Target, bacterial dihydrofolate reductase: MSKPRISIIVGAAENNVIGHKGDMPWKVSADLKNFKKITLGKPIIMGRKTFESIGRPLPGRRNIVITRNPDWKAEGVDVFPSLEAAIEATSDSEEVMIIGGGELYKIAMPMADRVYLTRIHANPQGDTWFPELPETIWKTTETSPIPGSEKDTASASFMVLERQ

Starting antibody Fv, numbered sequentially along each chain: VH: QVQLVQSGAEVKKPGASVKVSCKASGYTSILSFFHWVRQAPGQGLEYMGWIFEVEGVTNYAQKFQGRVTMTRDTSISTVYMEVRRLRSDDTAVYYCATLTFSRAVWGQGTLVTVSS VL: DIVMTQSPSSLSASVGDRVTITCRASQNIYIWLHWYQHEPGKAPKLLIYAASNLAGGVTSRFSGSGSGTDFTLTISTLQPEDFATYYCLQVNRETFTFGGGTKVDIK

The two are predicted to dock like this:
Amino acid sequence: MSKPRISIIVGAAENNVIGHKGDMPWKVSADLKNFKKITLGKPIIMGRKTFESIGRPLPGRRNIVITRNPDWKAEGVDVFPSLEAAIEATSDSEEVMIIGGGELYKIAMPMADRVYLTRIHANPQGDTWFPELPETIWKTTETSPIPGSEKDTASASFMVLERQ
Amino acid sequence: QVQLVQSGAEVKKPGASVKVSCKASGYTSILSFFHWVRQAPGQGLEYMGWIFEVEGVTNYAQKFQGRVTMTRDTSISTVYMEVRRLRSDDTAVYYCATLTFSRAVWGQGTLVTVSS
Amino acid sequence: DIVMTQSPSSLSASVGDRVTITCRASQNIYIWLHWYQHEPGKAPKLLIYAASNLAGGVTSRFSGSGSGTDFTLTISTLQPEDFATYYCLQVNRETFTFGGGTKVDIK
């Protein structure tokens, strides 16, 4: 069985904040086009709290939720007790997408091959962080600006990083 | 914190269309679903459908299929709901909302009156 | 679409009463039912999410129970501000569905 490429997609501030009290402390609307392009048609893997904050399965892709609660179920969702089990169950896919949250990003980071990063050019207060991406391990292979919107609270860049 | 601000009240004739806007201010997730709900005078809450803002994918309740179109403009954090071929029984207050499992944020509502 | 059958459609009660409202789903919706309080002219207010969890800022005299197809909202000691219409909402399927509502009137 071949192993899929394990990819992370995340929006993180300069100080690596990804959340505060269950919300993100910034707004960047233009990143949305990249999300669809990157994740559509691929399995997406998330923690239970992240799924519950979205409120329904994302259309057009296999939705996978990681939880240790064997009784947790939702329509349209495949449930696994661990990230490793979820990756094994997606061995026929070329790429799987880890979409959060913070605890799952920490678990995934040692095994991830690629990071699709929206870098928010701000330093907000937060209580949830994305792990460091040292340049000794991660090579930036694409950088592009994210076009501003009328009510954006910060500027942002889109980056693709590959494990060296 | 998220706020949803809707466009103002409208009076329309039967057969016309109405397009209600819903602008999100404050933070919203890139994974936000925007829902539309209406309440006609003397009636209960009626679910109309949703739009997945980031991708523009929509799903409509069976009753509204074919007459309702939901769209969005991500650059201004705004979603739209249009009802075509209006009838007098489309008179209602129309709400947009973000409805997650643990949180709900509602717009202030938009009264649409359909009369000759 | 899933049909939500809510009962009663209305009730009269006094301050201090215990009030029970039920919803039944036409199909298994696991725990994915929410309860809302609604006053005309205002946006709906989330009371209970995922069958039994109290929403932020909601008084503990509200409680919810049930799973599968049968769900209950309870107000343990009715207060003057609780006279409103209550709706269940299933959030399990592609399209959400409200129950018909229960109007709670002062006796």
């Amino acid at each position: 069985m071949s192993k899929p490429r394990i990819s992370i997609i995340v929006g993180a501030a300069e100080n690596n904040v990804i959340g505060h009290k269950g919300d993100m402390p910034w707004k960047v609307s233009a990143d949305l086009k990249n999300f669809k392009k990157i994740t559509l048609g691929k399995p997406i893997i998330m923690g239970r709290k992240t799924f519950e904050s979205i409120g329904r399965p994302l259309p057009g892709r296999r939705n996978i939720v990681i939880t240790r609660n064997p009784d947790w179920k939702a329509e349209g969702v495949d449930v696994f007790p661990s990230l490793e089990a979820a990756i094994e169950a997606t061995s026929d896919s070329e790429e799987v997408m880890i979409i959060g949250g913070g605890e799952l990003y920490k678990i995934a980071m040692p095994m991830a091959d690629r990071v699709y990063l929206t870098r928010i050019h701000a330093n907000p207060q937060g209580d949830t962080w994305f792990p460091e991406l040292p340049e000794t391990i991660w090579k930036t292979t694409e950088t592009s600006p994210i076009p501003g919107s009328e009510k954006d609270t910060a500027s942002a860049s889109f980056m693709v990083l590959e494990r060296q | 914190q998220v706020q949803l601000v809707q466009s103002g009240a409208e009076v329309k004739k039967p057969g016309a269309s109405v397009k209600v806007s819903c602008k999100a201010s404050g933070y919203t997730s890139i994974l936000s679903f925007f829902h539309w709900v209406r309440q006609a005078p003397g009636q209960g809450l009626e679910y109309m459908g949703w739009i997945f803002e980031v991708e523009g994918v929509t799903n409509y309740a069976q009753k509204f299929q074919g007459r309702v179109t939901m769209t969005r403009d991500t650059s201004i954090s705004t979603v739209y709901m249009e009802v075509r071929r209006l009838r007098s029984d489309d008179t209602a207050v129309y709400y947009c909302a973000t409805l997650t499992f643990s949180r709900a944020v509602w717009g202030q509502g938009t009264l649409v009156t359909v009369s000759s | 679409d899933i049909v939500m059958t809510q009962s009663p459609s209305s009730l009269s009660a006094s301050v201090g009463d215990r009030v029970t409202i039920t919803c039944r789903a036409s199909q298994n919706i696991y725990i994915w039912l929410h309860w809302y309080q609604h006053e005309p002219g205002k946006a709906p207010k989330l009371l209970i999410y995922a069958a039994s969890n109290l929403a932020g800022g909601v008084t503990s005299r509200f409680s919810g129970s049930g799973s599968g197809t049968d769900f209950t909202l309870t107000i343990s000691t009715l207060q003057p501000e609780d006279f409103a219409t209550y709706y269940c909402l299933q959030v399990n399927r592609e399209t959400f569905t409200f129950g018909g509502g229960t109007k709670v009137d002062i006796k």

All structures and binding effects described here are computed, not measured.

## Candidate 1

VH Leu31, in CDR-H1, rests against the target's Phe35 and Ile54. Would ordering VH p.Leu31Ile give me a better binder than I have now?

Result: No, a worse binder is predicted, and the starting design remains the template, the best design so far. Ile31 still meets target Phe35 and Ile54 and also reaches Leu58, so the contacts do not explain the loss. Branching close to the backbone may fit less comfortably here.

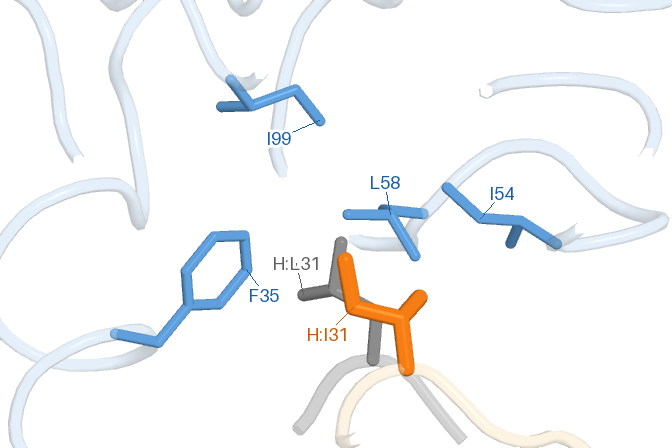
VH p.Leu31Ile, with the old side chain in gray, the new one in orange, and target Phe35, Ile54, Leu58 and Ile99 in blue. In every panel, a dashed line is a polar contact in that particular model; a bond that most other predictions lack is treated as absent in the text.

## Candidate 2

VH Phe52, in CDR-H2, lies on target Leu58 and Pro59. How would you characterise the impact of VH p.Phe52Leu on the bound state?

Result: The modelled bound state is greatly destabilised, and Phe52 stays. The variant cannot be placed reliably on the target. Leucine is still hydrophobic, so this patch probably needs the breadth of a flat aromatic ring.

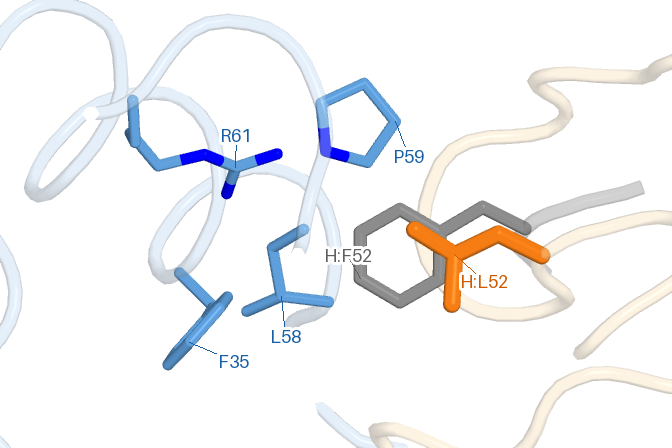
VH p.Phe52Leu beside target Phe35, Leu58, Pro59 and Arg61.

## Candidate 3

VH Ile30 touches target Leu32 and Phe35. In CDR-H3, VH Phe101 meets target Phe51, Glu52 and Gly55, with a backbone-to-backbone hydrogen bond to Glu52. What's the binding verdict on VH p.Ile30Phe with VH p.Phe101Leu?

Result: Favorable, with stronger binding predicted, so both mutations enter the template. Phe30 keeps the earlier contacts and adds target Met24, while Leu101 preserves its predecessor's packing and hydrogen bond. The ring at 30 may cover more hydrophobic surface, or leucine may fit more easily at 101, but neither mutation is tested alone.

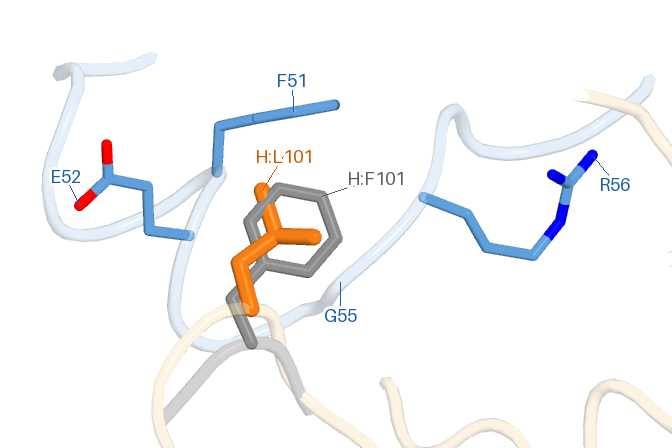
VH p.Phe101Leu beside target Phe51, Glu52, Gly55 and Arg56.

## Candidate 4

VH Glu55 lies against target Lys36 and forms a salt bridge with Arg61, while VL Asn92 hydrogen-bonds to the backbone of target Glu75. Would ordering VH p.Glu55Ala with VL p.Asn92Met give me a better binder?

Result: No, a far worse binder is predicted, and the template is unchanged. No dependable model of the complex emerges. Alanine cannot form the salt bridge and methionine lacks asparagine's hydrogen-bonding amide, so either loss could contribute.

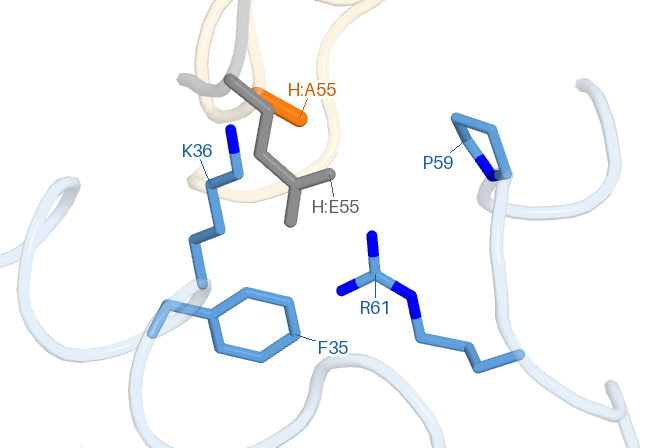
VH p.Glu55Ala laid onto the template's pose, near target Phe35, Lys36, Pro59 and Arg61.

## Candidate 5

VH Thr100 touches target Ser53. VH Leu101 sits against target Phe51, Glu52 and Gly55 and makes the backbone hydrogen bond to Glu52. How do VH p.Thr100Ile and VH p.Leu101Gln together affect the bound state?

Result: The predicted bound state is greatly destabilised, and neither mutation is kept. Ile100 only grazes target Ser53, and Gln101 retains just the packing against target Glu52, without the hydrogen bond. Extra bulk at 100, polarity at 101, or both may unseat CDR-H3.

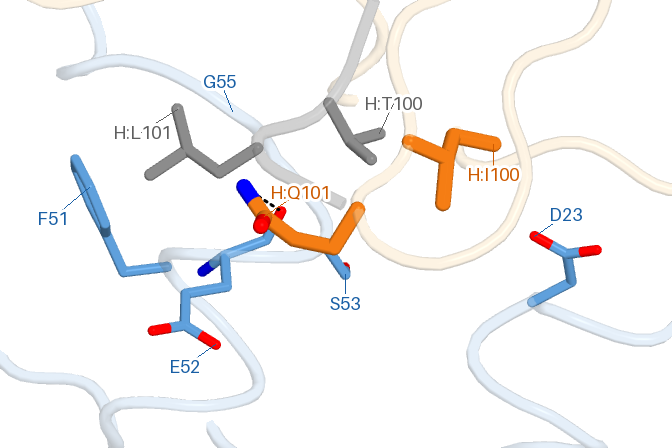
VH p.Thr100Ile and VH p.Leu101Gln with target Asp23, Phe51, Glu52, Ser53 and Gly55.

## Candidate 6

VH Glu55, in CDR-H2, pairs its charge with target Arg61 and touches Lys36. What's the binding verdict on VH p.Glu55Tyr?

Result: Unfavorable, with much weaker binding predicted, so Glu55 stays. The variant's position on the target is uncertain. Like the alanine in candidate 4, tyrosine removes a negative charge beside basic target residues, which suggests that the carboxylate matters.

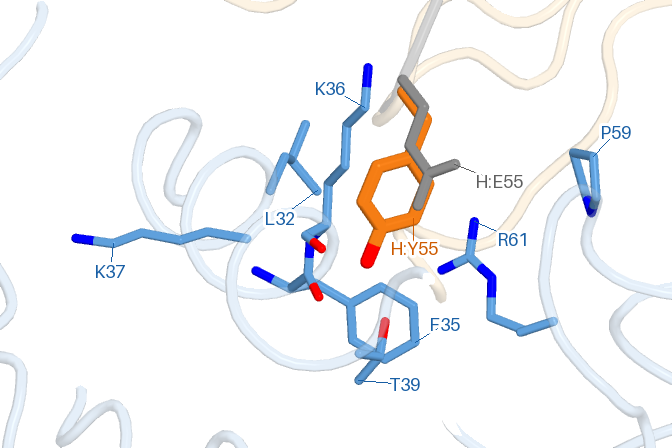
VH p.Glu55Tyr laid onto the template's pose, near target Phe35, Lys36, Pro59 and Arg61.

## Candidate 7

In the current template, VH Leu31 contacts target Phe35, Ile54 and Leu58. Would ordering VH p.Leu31Met give me a better binder than I have now?

Result: No, it is expected to bind worse, and Leu31 stays. Methionine keeps those contacts and extends to target Ile99. As with isoleucine, reaching more residues does not help, so the site seems to prefer leucine's particular shape.

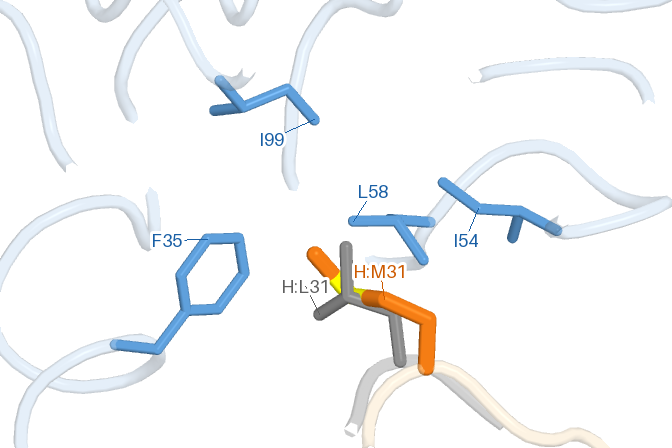
VH p.Leu31Met among target Phe35, Ile54, Leu58 and Ile99.

## Candidate 8

VH Phe33 nestles among target Ile54, Arg56, Leu58 and Pro59. VH Leu101 meets target Phe51, Glu52 and Gly55, with its backbone bonded to Glu52. What happens to the bound state with VH p.Phe33Tyr and VH p.Leu101Phe?

Result: It is predicted to be greatly destabilised, and the template stands. The modelling settles on no trustworthy arrangement. Because the starting design accommodates Phe101, suspicion falls on the Tyr33 hydroxyl entering a largely nonpolar site, although this pair does not isolate it.

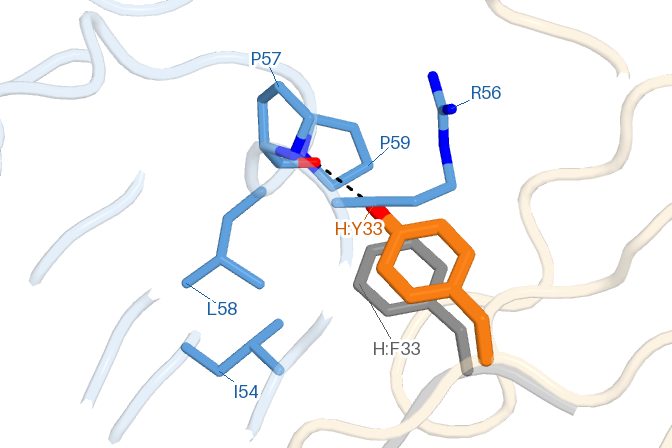
VH p.Phe33Tyr with target Ile54, Arg56, Pro57, Leu58 and Pro59.

## Candidate 9

VH Tyr27 lies along a target loop, touching Met24, Pro25, Trp26 and Lys27. What's the binding verdict on VH p.Tyr27Leu?

Result: Indifferent, with no real change in predicted binding, and the template keeps Tyr27. Leucine touches only target Pro25. The ring's wider contact with this loop apparently contributes little.

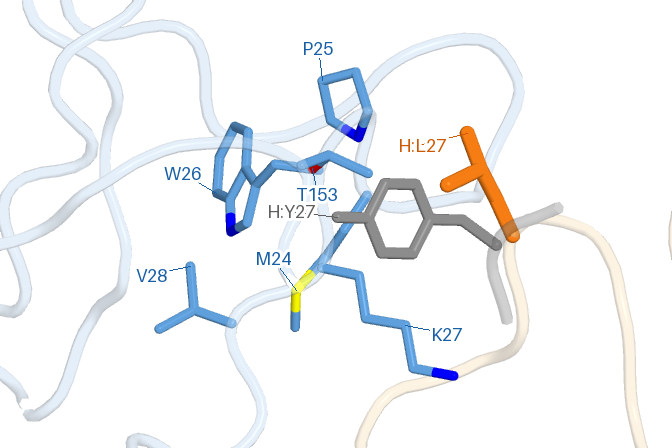
VH p.Tyr27Leu beside target Met24, Pro25, Trp26 and Lys27.

## Candidate 10

VH Val57 touches target Pro59, and VL Glu94, in CDR-L3, forms a salt bridge with target Arg56. Would ordering VH p.Val57Thr with VL p.Glu94Tyr give me a better binder?

Result: No, a worse binder is predicted, and neither mutation is carried forward. Thr57 still meets target Pro59, while Tyr94 leans on target Arg56 without pairing its charge. The lost salt bridge is a plausible cause, but added polarity at VH 57 could also count.

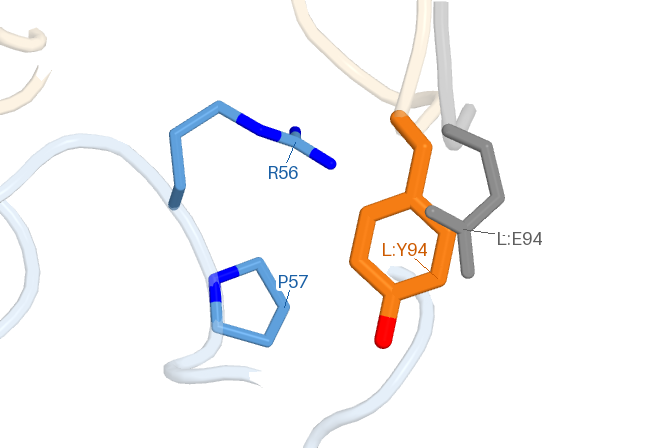
VL p.Glu94Tyr beside target Arg56 and Pro57.

## Candidate 11

VH Val54 rests on Leu32 in a target helix. How would you characterise the impact of VH p.Val54Ile on the bound state?

Result: The modelled bound state is essentially unaltered, so valine stays. Isoleucine reaches target Phe35 as well as Leu32. There seems to be room for another methyl group, but little reward for it.

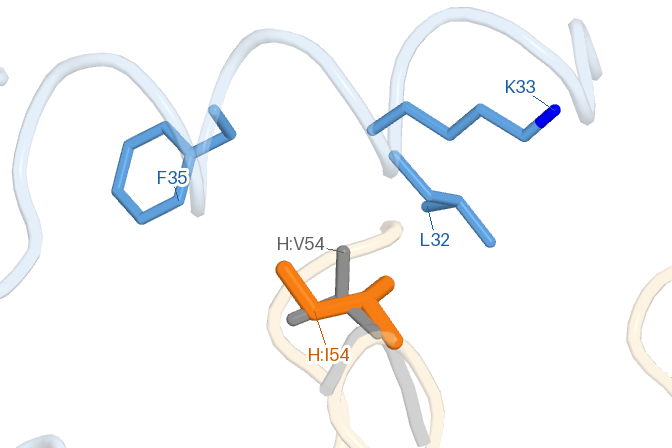
VH p.Val54Ile with target Leu32, Lys33 and Phe35.

## Candidate 12

VH Leu31 contacts target Phe35, Ile54 and Leu58, and VH Thr100 contacts target Ser53. What's the binding verdict on VH p.Leu31Met with VH p.Thr100Ile?

Result: Unfavorable, with much weaker computed binding, and the template is retained. The complex is too uncertain for contacts to be assigned. Met31 alone costs less in candidate 7, which suggests that Ile100 adds a penalty, perhaps through its bulk or missing hydroxyl.

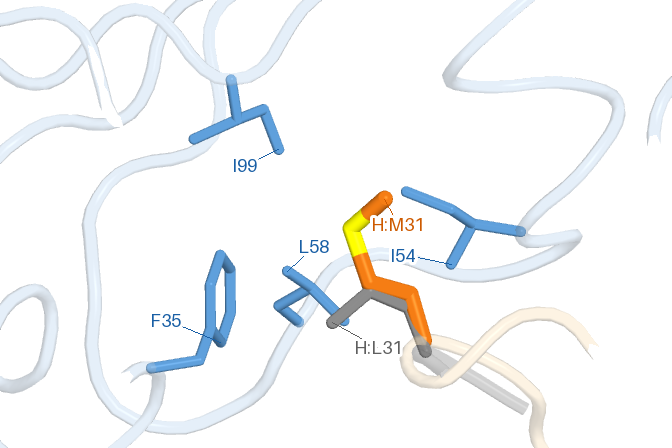
VH p.Leu31Met beside target Phe35, Ile54, Leu58 and Ile99.

## Candidate 13

VL Trp32, in CDR-L1, lies against target Trp72 and Ala74 and hydrogen-bonds to the backbone of Lys73. Would ordering VL p.Trp32Gln give me a better binder than I have now?

Result: No, the prediction is a worse binder, and Trp32 stays. Glutamine keeps the hydrogen bond and the Ala74 contact but loses target Trp72, which VL Ile31 now touches. VH Leu101 also loses contact with target Gly55. The indole's broad surface probably provides support that the hydrogen bond alone cannot.

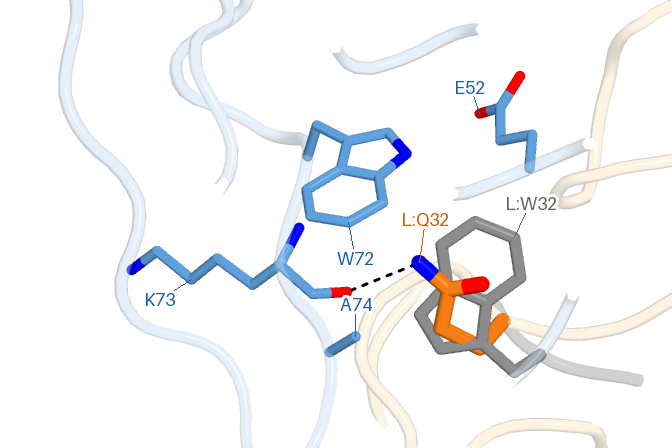
VL p.Trp32Gln with target Glu52, Trp72, Lys73 and Ala74.

## Candidate 14

VH Phe33 touches target Ile54, Arg56, Leu58 and Pro59, and VL Glu94 forms a salt bridge with that same arginine. How do VH p.Phe33Ile and VL p.Glu94Gln together affect the bound state?

Result: The computed bound state is greatly destabilised, and both mutations are left behind. No reliable binding geometry is found. Removing the ring and the charge together probably undermines the grip around target Arg56, though their shares cannot be separated.

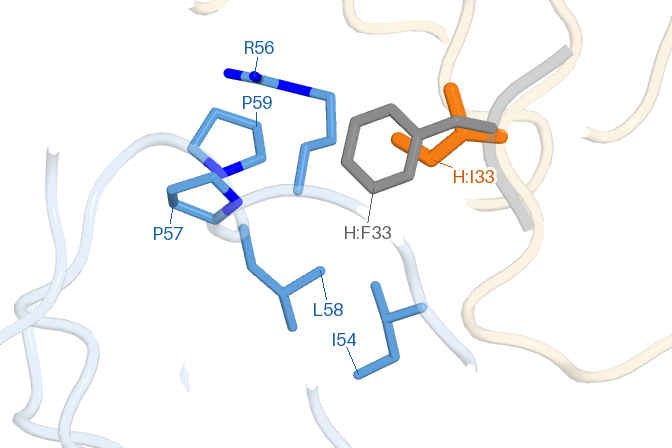
VH p.Phe33Ile laid onto the template's pose, near target Ile54, Arg56, Pro57, Leu58 and Pro59.

## Candidate 15

VH Phe30 contacts target Met24, Leu32 and Phe35, and VH Val54 also touches target Leu32. What's the binding verdict on VH p.Phe30Ile with VH p.Val54Ala?

Result: Indifferent, with about the same binding predicted, so the template is unchanged. Ile30 keeps target Met24 and Leu32 but loses Phe35, and Ala54 still reaches Leu32. Both positions seem tolerant of smaller nonpolar residues, a reason not to credit Phe30 alone for candidate 3.

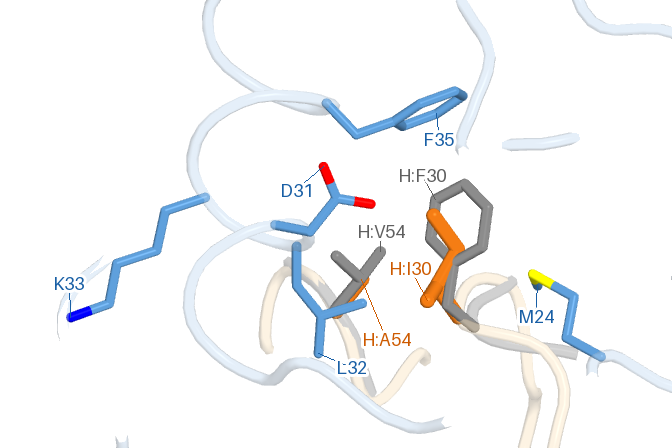
VH p.Phe30Ile and VH p.Val54Ala with target Met24, Asp31, Leu32, Lys33 and Phe35.

## Candidate 16

VH Ser102, in CDR-H3, makes only glancing contact with target Glu52. Would ordering VH p.Ser102Ile give me a better binder than I have now?

Result: Yes, a far better binder is predicted, and it becomes the template. Ile102 packs against target Glu52. VH Thr100 gains a hydrogen bond to that residue's backbone and a contact with target Ile54, while VL Tyr30 now reaches target Ala74. Isoleucine may cover the nonpolar part of the glutamate and help seat the whole loop.

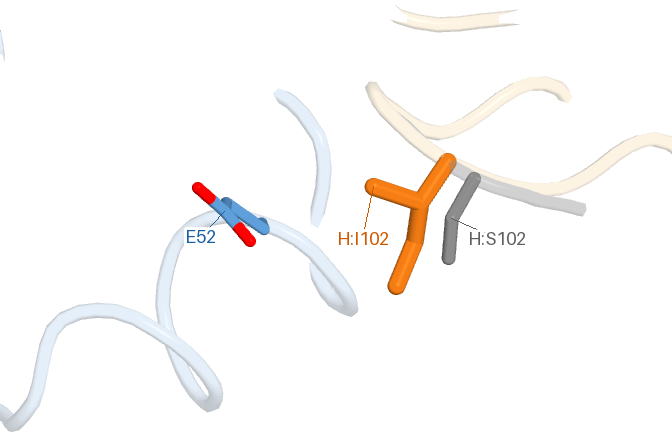
VH p.Ser102Ile beside target Glu52.

## Candidate 17

VH Thr28 touches target Asp23 and Met24 and hydrogen-bonds to the Met24 backbone. How would you characterise the impact of VH p.Thr28Ser on the bound state?

Result: The predicted bound state is about as stable as before, and Thr28 stays. Serine loses the hydrogen bond and merely brushes target Met24 and Trp26. As in candidate 9, contacts with this target loop appear to matter little.

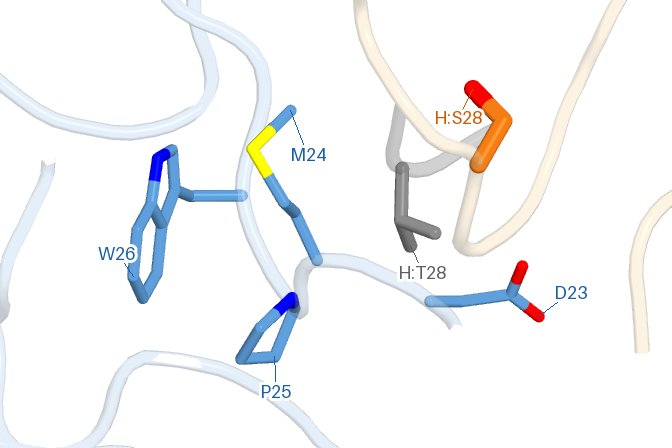
VH p.Thr28Ser with target Asp23, Met24, Pro25 and Trp26.

## Which design comes out best?

Candidate 16 is the best overall and is predicted to bind far better than the starting design. It carries VH p.Ile30Phe, p.Phe101Leu and p.Ser102Ile, with VL unchanged.

Final sequence: VH: QVQLVQSGAEVKKPGASVKVSCKASGYTSFLSFFHWVRQAPGQGLEYMGWIFEVEGVTNYAQKFQGRVTMTRDTSISTVYMEVRRLRSDDTAVYYCATLTLIRAVWGQGTLVTVSS VL: DIVMTQSPSSLSASVGDRVTITCRASQNIYIWLHWYQHEPGKAPKLLIYAASNLAGGVTSRFSGSGSGTDFTLTISTLQPEDFATYYCLQVNRETFTFGGGTKVDIK

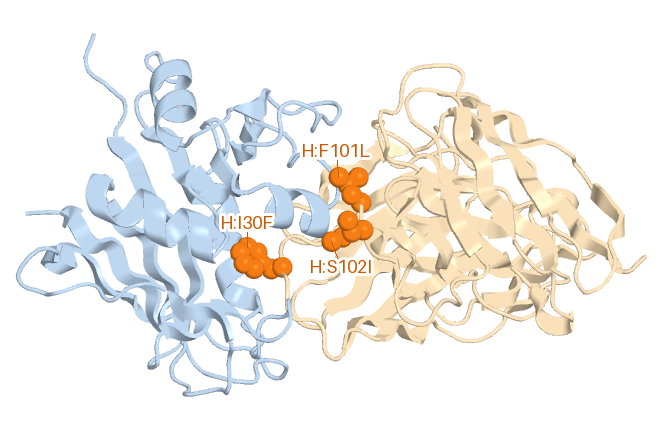
The whole final complex, with the target in pale blue, the binder in pale orange and the side chains that differ from the start as orange spheres.

## What does this target want from a binder?

The predictions favor closely fitted hydrophobic side chains over target Phe35, Ile54, Leu58 and Pro59: leucine at VH 31 and phenylalanine at VH 33 and 52. Around target Glu52, they favor a CDR-H3 with Thr100, Leu101 and Ile102, combining nonpolar packing with hydrogen bonds to the target backbone. Isoleucine at VH 102 gives the only gain traceable to a single mutation.

Around this core, the models favor acidic residues facing the target's arginines, VH Glu55 for Arg61 and VL Glu94 for Arg56, and the large ring of VL Trp32 against target Trp72. The evidence for VH 33, 100 and 101 and VL 94 comes from paired mutations and is less certain. VH 27, 28, 30 and 54 appear tolerant of the substitutions tried.

The predictions argue against removing those acidic charges, replacing the aromatic residues at VH 33, VH 52 or VL 32, reshaping VH Leu31, or putting isoleucine at VH 100. Added contact alone is a poor guide, since it accompanies weaker predicted binding at VH 31 and no real change at VH 54.